Designing a nanobody against an alpha-1,2-fucosyltransferase

The target is an alpha-1,2-fucosyltransferase from Lactococcus lactis subsp. cremoris, possibly just one domain of it: MQAELQATFSPREGLLEQNKEFYRKIQESQSICITIRRGDYLSTENRQSFFQCDESYFIKGIEILKSKIGNPVFFFFCDDLEYAKQFAEDVMTEEDNFMVEKEGNPVWEKLRLMSACKHYIIANSTFSWWCQFLSANPQKIVVGPKNWYPKDSINKNNALVQSDWIQL

The starting binder is a nanobody: QVQLQESGGGLVQAGGSLRLSCKASGISINYAIMTWYRQAPGKERELVALISDIGKARTVDSVKGRFTISRDNVQNTVYLEMNNLKPEDTAVYYCNAYDLDTEEQYWGQGTQVTVSS

Predicted structure:
């Protein structure tokens, strides 16, 4: 089904072989997309004043969604996969179900995988915002930051943070 | 050089219809997330509709059922069909392209839509 529609609109097309099992699990489960951004935040001395999605944010989001969604499976996406693997191992128990994305996914493959999930714990990035917006799940639950930008930022966060999100 | 050229704006009476076009050059819309934004005077720019590289389309709730985003890959053009227009839809409408290869964003110059009561 998806491949026939995508062949019309995207010549890059097919799901990468490395992601067949990952994608199938996303579709078959109560999938929760967790997006963690590390690279841009680590490059400035002021990154703590701009960072709204720290480890406490993700831990709280995970616990809240575990309480609201039966049999959830957490799918980790990150620009630093070694960090994501360690974080997932640190916060997930043996009773939790999770998978971490494989290395080498180009941006269009990440878009396909992330936008296919049913629920979201997003980073404060435009790409992760679009991925949750593209999800058509009518029962979608989104955890997002209460403030998209630091208080003193020249950018405003009124239009990005949605009132129906769980805002942390 | 990437360029986005919006067209199709204008003055219309409430209840009327308009079709906005965004013709892209220097980028293929097959490899981009294409988005329509709007900005009313004195307000922040807000997302209206988005269509992915594979044709997955969504609109915000305030225009759901009235606005439809679509694309023509042959013409390398994205459209916003706007029906049952209301005065609160008055804004400058901007096309945005997010290139999935380079992760760069590009903006058009905007087209004015004015809905009179």
């Amino acid at each position: 089904m998806q491949a026939e529609l995508q062949a019309t609109f995207s010549p890059r097309e097919g799901l990468l072989e490395q992601n067949k099992e990952f994608y199938r699990k996303i579709q078959e489960s109560q999938s929760i997309c967790i997006t963690i951004r590390r690279g841009d935040y680590l490059s400035t001395e002021n990154r703590q004043s701009f960072f709204q999605c720290d480890e406490s944010y993700f831990i709280k989001g995970i616990e809240i969604l575990k309480s609201k969604i039966g049999n959830p499976v957490f799918f980790f996406f990150c620009d630093d996969l070694e960090y994501a693997k360690q974080f997932a191992e640190d916060v997930m128990t043996e009773e939790d179900n999770f998978m971490v994305e494989k290395e080498g996914n180009p941006v269009w493959e990440k878009l396909r995988l992330m936008s296919a999930c049913k629920h979201y714990i997003i980073a404060n990035s435009t790409f992760s915002w679009w991925c949750q917006f593209l999800s058509a799940n009518p029962q979608k639950i989104v955890v997002g930051p209460k403030n998209w930008y630091p208080k003193d930022s020249i950018n405003k966060n009124n239009a990005l943070v949605q009132s129906d999100w769980i805002q942390l | 050089q990437v360029q986005l050229q919006e067209s199709g704006g204008g003055l219309v009476q409430a209840g009327g219809s308009l079709r906005l076009s965004c013709k892209a050059s220097g980028i293929s819309i097959n490899y981009a997330i294409m988005t329509w934004y709007r900005q009313a005077p004195g307000k922040e720019r807000e997302l209206v509709a988005l269509i992915s590289d594979i044709g997955k389309a969504r609109t915000v709730d305030s225009v759901k059922g009235r606005f439809t985003i679509s694309r023509d890959n042959v013409q390398n053009t994205v459209y916003l069909e706007m029906n049952n227009l209301k005065p609160e839809d008055t804004a400058v409408y901007y096309c945005n392209a997010y290139d999935l290869d380079t992760e760069e964003q590009y903006w058009g110059q905007g087209t004015q839509v004015t809905v009179s009561s």

The site is a largely helical, hydrophobic patch built from the target's W108, L111, W129, W130, F133 and L134, with R12, R112 and S115 nearby. Residues are numbered sequentially along each chain, without an antibody scheme. All structures and binding effects here are computed, not measured. Each round mutates the reference, meaning the best design so far, and is compared with it.

The binder's Y31, in CDR1, rests against target R12, while I54 in CDR2 has no steady partner. Would Y31D/I54T tighten or loosen the grip? It is predicted to loosen it greatly, and the model finds no convincing pose. Losing the ring against R12 may matter, but either mutation could be responsible.

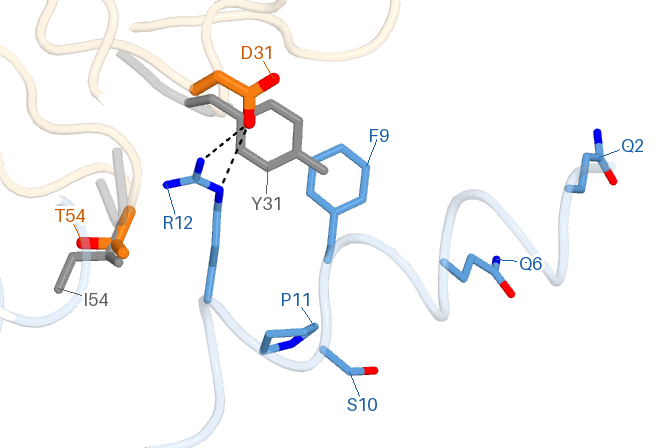
Y31D/I54T near target F9, P11 and R12, with old side chains gray, new ones orange and target residues blue. Here and below, any dashes link polar atoms that lie close in one sampled model; the text counts only contacts that most of the models share.

The binder's K56, in CDR2, hydrogen-bonds to the backbone of target S115 and touches L134. What would you anticipate from K56R together with Y31D, at the R12 contact? A steep decline in predicted binding, again without a reliable pose. The shared Y31D is a suspect, though it has not been isolated.

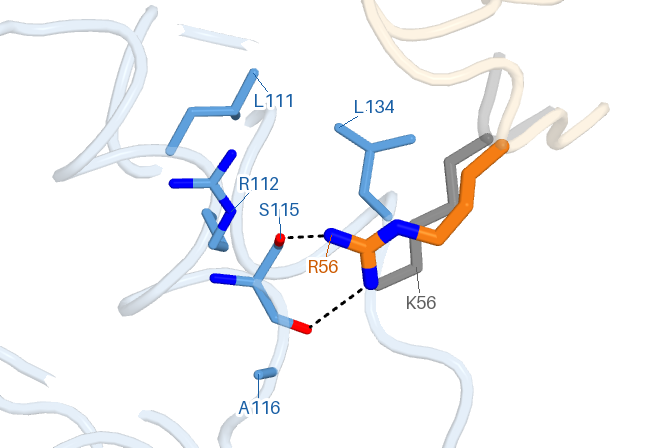
K56R beside target S115, A116 and L134.

The binder's T59, in CDR2, grazes target F133, and Q105 in CDR3 grazes T126 and W130. Does T59Y/Q105L disrupt the association? Yes, the predicted association weakens and the pose becomes uncertain. Such light contacts do little to explain the loss.

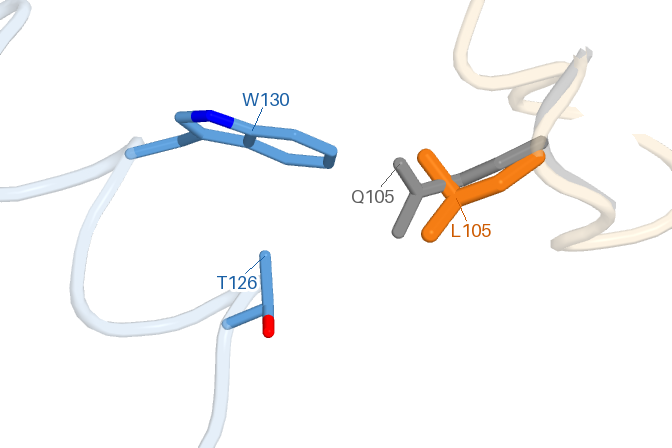
Q105L beside target T126 and W130.

In CDR2, the binder's R58 lies against target F133 and L134 and hydrogen-bonds to the backbone of F133 and S135. What verdict would you give R58I? Very unfavourable: predicted binding falls sharply, with no dependable pose. Isoleucine's side chain cannot form hydrogen bonds, which likely matters beside exposed backbone.

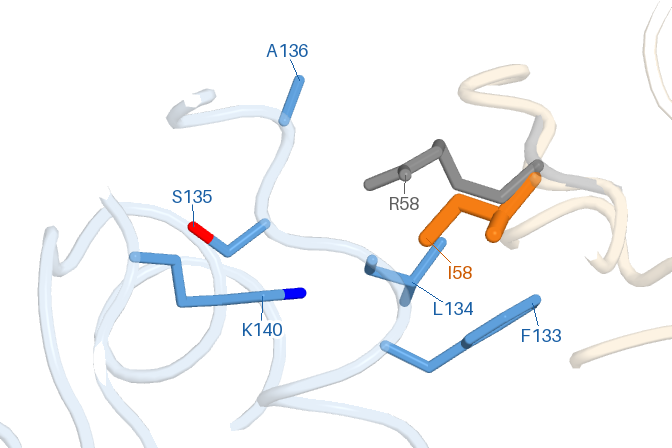
R58I overlaid on the reference pose, near target F133, L134 and S135.

The binder's I54 has no regular contact, while E103 in CDR3 leans on target V107. Would I54F/E103W tighten or loosen the grip? The model expects a much looser grip and cannot place the binder with confidence. One of the new rings may fit poorly, but we cannot tell which.

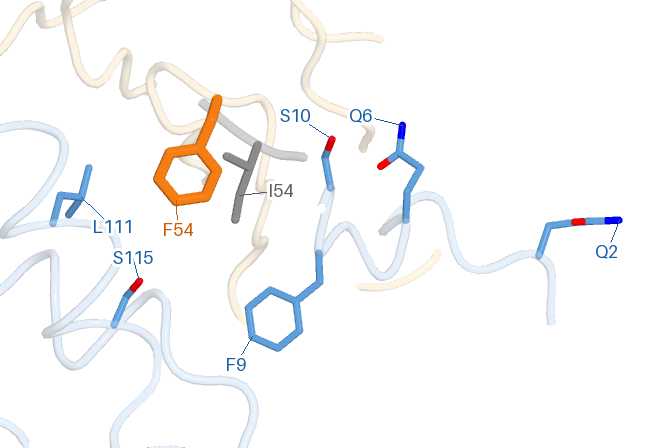
I54F with target F9, L111 and S115.

Suppose you try Y31F/R58G, changing the binder residues that meet target R12 and the F133 to S135 stretch. What would you anticipate? A large predicted decline, with no settled pose. Y31F removes only a hydroxyl while glycine gives up a whole side chain, so R58G seems the likelier cause.

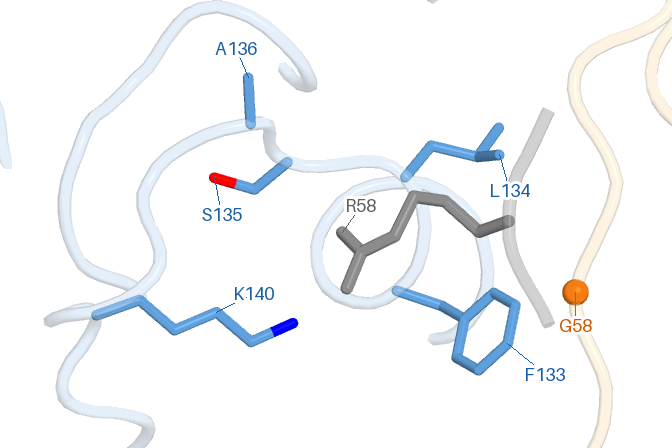
R58G beside target F133, L134 and S135.

The binder's L50, in CDR2, sits against target W130, F133 and L134. Does L50M disrupt the association? No, it is predicted to promote it strongly, and this design becomes the reference. Methionine keeps the same three partners. Its longer, unbranched chain probably settles more snugly among them, and sulfur pairs well with aromatic rings.

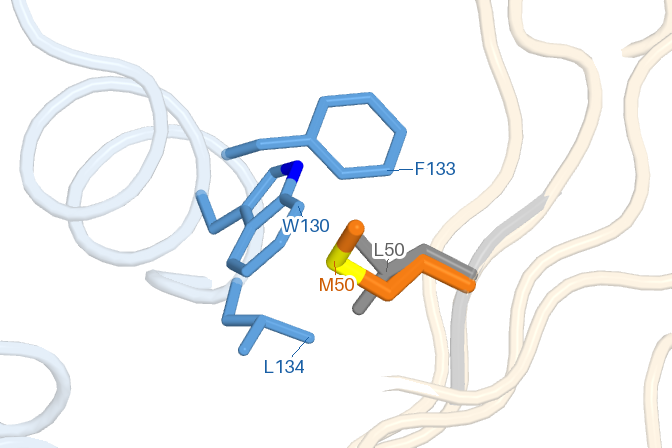
L50M against target W130, F133 and L134.

What verdict would you give Y31S, at the binder tyrosine resting on target R12? Unfavourable; modelled binding goes down. Serine hydrogen-bonds to R12, but that apparently does not replace the ring's broad contact. The binder's framework residue E44 also loses touch with target N157.

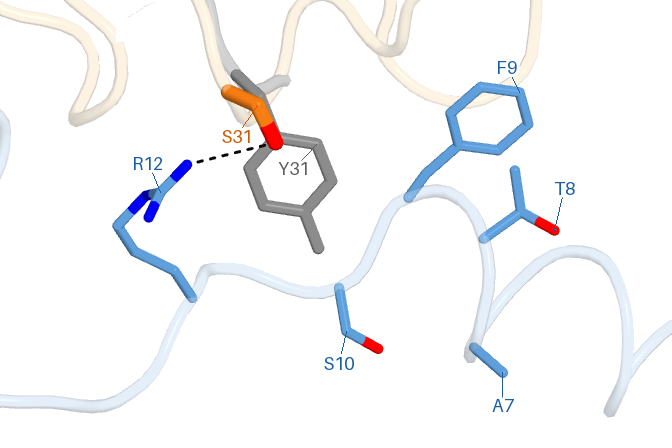
Y31S near target F9, S10 and R12.

In the current reference, the binder's N30 in CDR1 touches target F9, and K56 hydrogen-bonds to S115, including its backbone. Would N30D/K56R tighten or loosen the grip? Loosen it, the model predicts. R56 keeps those bonds and adds packing against S115 and L134, but D30 has no steady contact and binder E44 leaves target N157. The contacts point more toward N30D.

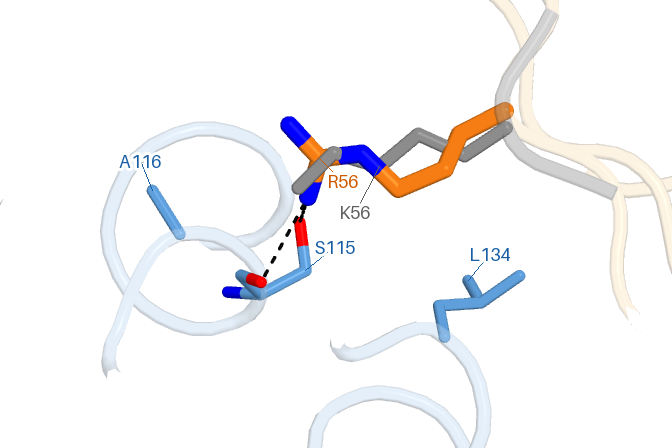
K56R near target S115, A116 and L134.

The binder's M50 nestles against target W130, F133 and L134. R58 reaches the F133 to A136 stretch, close to the like charge of target K140. What would you anticipate from M50W/R58Y? A severe drop in predicted binding, and no trustworthy pose. Two bulky rings may crowd the surface around F133.

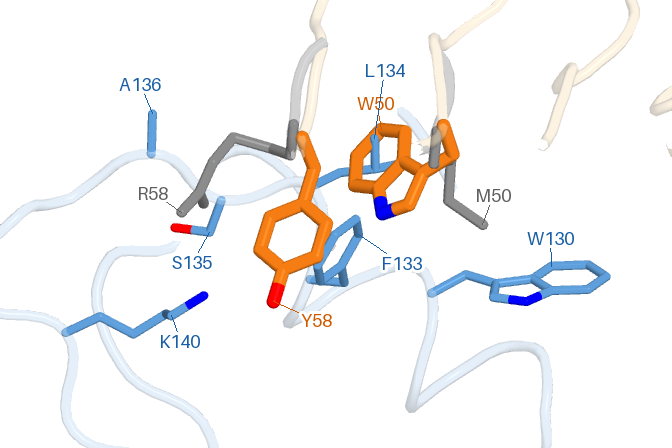
M50W/R58Y overlaid on the reference pose, near target W130, F133, L134 and K140.

The binder's I33, in CDR1, contacts target L111 and W130, the latter shared with M50. Does I33L/M50W disrupt the association? Yes, predicted binding is weaker, and the nanobody lands elsewhere. L33 now meets target S56 and I59, while W50 hydrogen-bonds to target E55 and lies against I59 and V91. Tryptophan may be too large for the original spot.

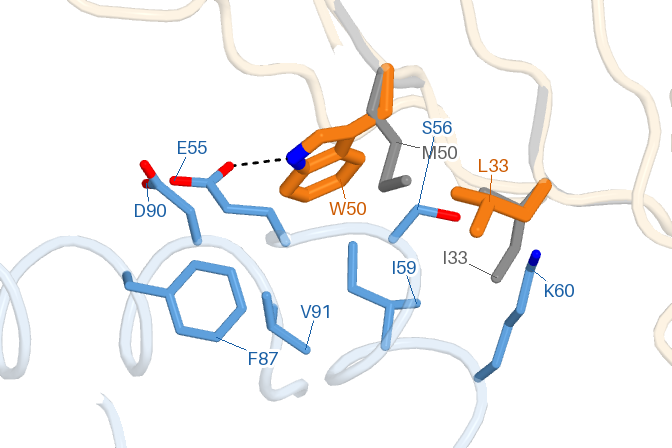
I33L/M50W near target E55, S56, I59 and V91, with the reference overlaid on the variant's pose.

What verdict would you give N30D alone, where the binder's asparagine touches target F9? Unfavourable; computed binding falls. The F9 contact disappears, perhaps because a charged side chain prefers water to an aromatic face. This mutation could account for the N30D/K56R result without any harm from K56R.

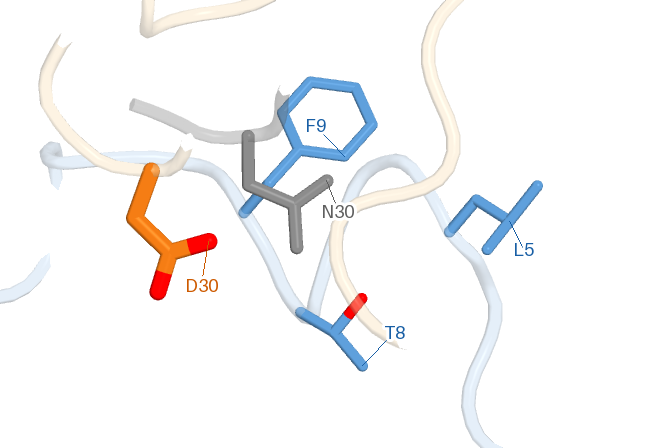
N30D near target L5, T8 and F9.

The binder's L100, in CDR3, presses against target W108 and L111, and Y31 against R12. Would Y31F/L100R tighten or loosen the grip? It is expected to loosen it drastically, leaving no clear pose. A charge on that hydrophobic surface is a plausible cause, although Y31F may contribute.

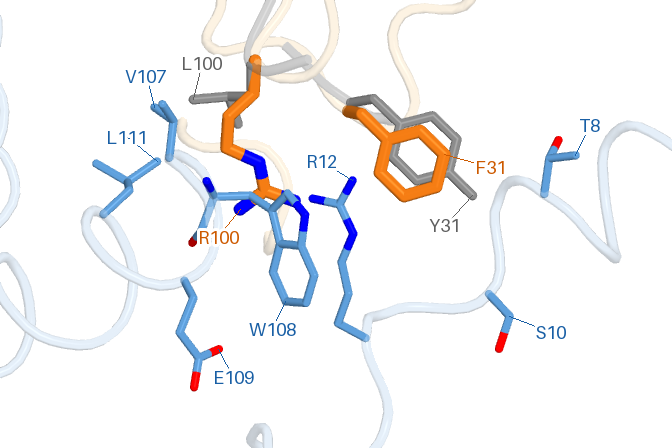
Y31F/L100R overlaid on the reference pose, near target R12, W108 and L111.

The binder's Q105 now rests on target W130, which M50 contacts along with F133 and L134. What would you anticipate from M50W/Q105T? A large predicted decline. The nanobody relocates, with W50 again at target E55, I59 and V91, and T105 hydrogen-bonding to target K60. All three M50W variants lose the original pose, suggesting a size limit at position 50.

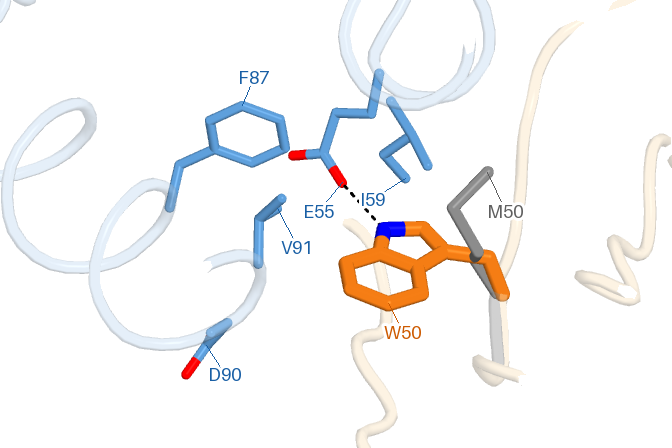
M50W near target E55, I59 and V91, with the reference overlaid on the variant's pose.

Does N30S/Y31D, at the binder's contacts with target F9 and R12, disrupt the association? Yes, it is weaker in the model. Neither new residue finds a lasting partner. Aspartate could in principle pair with R12, but no steady salt bridge forms, and the shorter side chains may simply fall out of reach.

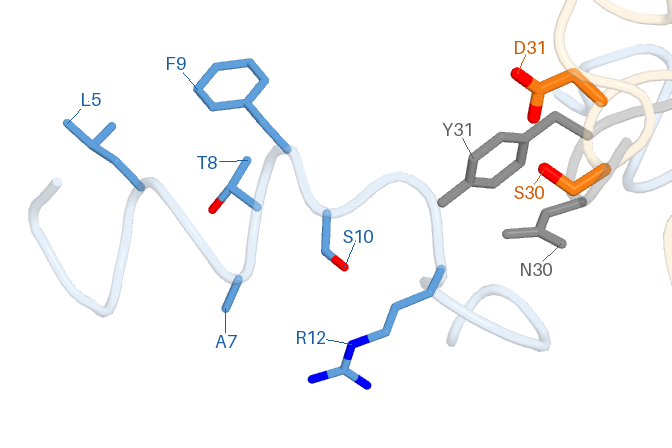
N30S/Y31D near target F9, S10 and R12.

The binder's I54 now brushes target R112, while R58 bonds to the backbone of F133 and S135, near K140. What verdict would you give I54W/R58N? Favourable; predicted binding goes up, and both mutations join the reference. W54 packs against target L15 and R112. N58 keeps the F133 backbone bond and drops the like charge near K140, though binder K56 loses its bonds to S115. A compact hydrogen-bond donor may suit position 58 where isoleucine, glycine and tyrosine do not, but neither mutation can claim the gain alone.

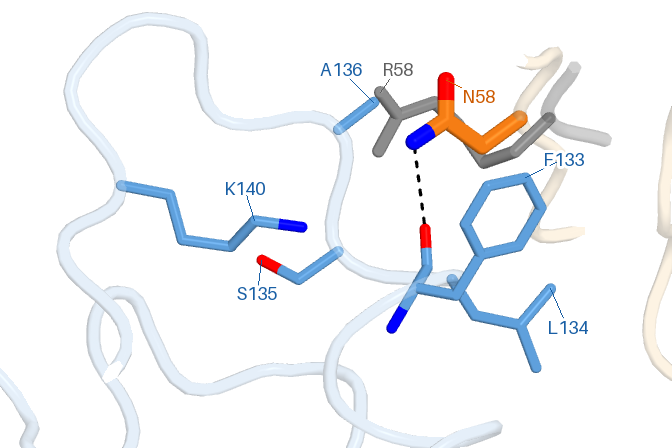
R58N beside target F133, S135, A136 and K140.

The binder's I33 touches target L111 and W130, and Y98 in CDR3 currently touches just W130. Would I33L/Y98F tighten or loosen the grip? Tighten it, by prediction, and the pair is carried forward. L33 keeps both partners, while F98 reaches target F127 as well as W130. The binder's W54 shifts from L15 to L111, and K56 regains its S115 backbone bond. Shedding a hydroxyl may suit this aromatic patch, though the two effects cannot be separated.

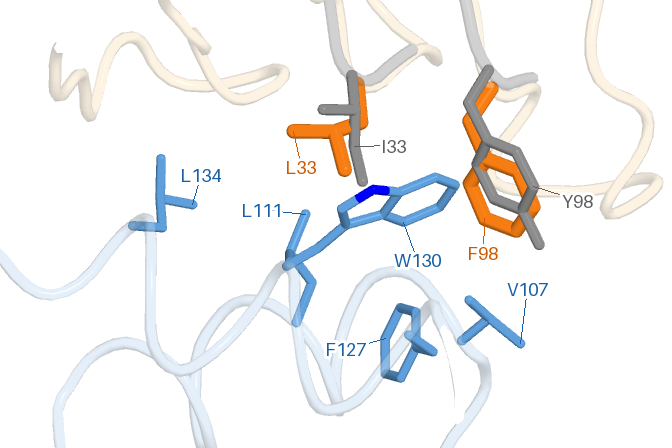
I33L/Y98F among target L111, F127 and W130.

The binder's S52, in CDR2, only skims target L111 and L134. What would you anticipate from S52G? A large decline in predicted binding, so the reference stands. Glycine makes no steady contact, binder W54 picks up target S115, and E44 loses N157. These small changes hardly explain the drop, though glycine may make CDR2 too flexible.

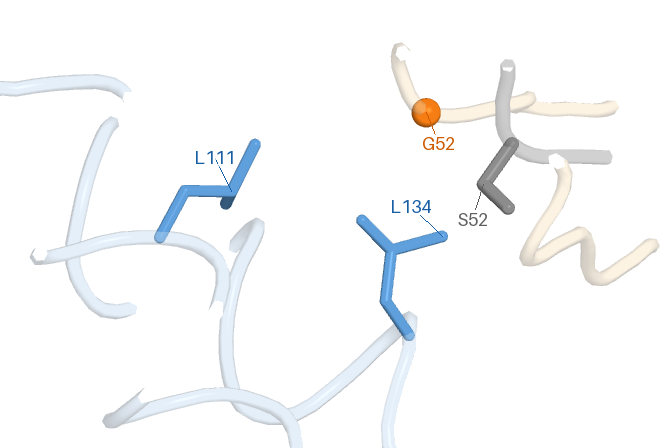
S52G near target L111 and L134.

The best design carries I33L/L50M/I54W/R58N/Y98F and is predicted, with a confident pose, to bind far better than the start: QVQLQESGGGLVQAGGSLRLSCKASGISINYALMTWYRQAPGKERELVAMISDWGKANTVDSVKGRFTISRDNVQNTVYLEMNNLKPEDTAVYYCNAFDLDTEEQYWGQGTQVTVSS

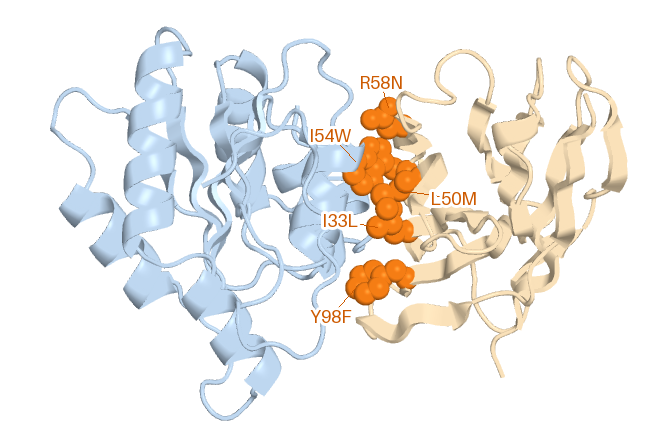
The final complex, with the target pale blue, the binder pale orange and side chains that differ from the start as orange spheres.

The predictions favor a closely fitted hydrophobic center. Methionine at binder position 50, against target W130, F133 and L134, is the one gain traced to a single mutation. Around it, the binder's L33, F98 and L100 cover target L111, W130, F127 and W108, while framework residues L47 and V60 flank F133.

At the rim, they favor a hydrogen-bond donor at binder position 58 for the F133 backbone, tyrosine at 31 against target R12, and the retention of N30 and S52. The best design also has W54 on target L111 and R112, K56 bonded to the S115 backbone, and salt bridges from binder D53 and D101 to target R112 and R12.

The predictions argue against isoleucine at 58, aspartate at 30, serine at 31 and glycine at 52. On the evidence of paired mutations only, they also discourage tryptophan at 50, aspartate at 31, glycine or tyrosine at 58, and arginine at 100.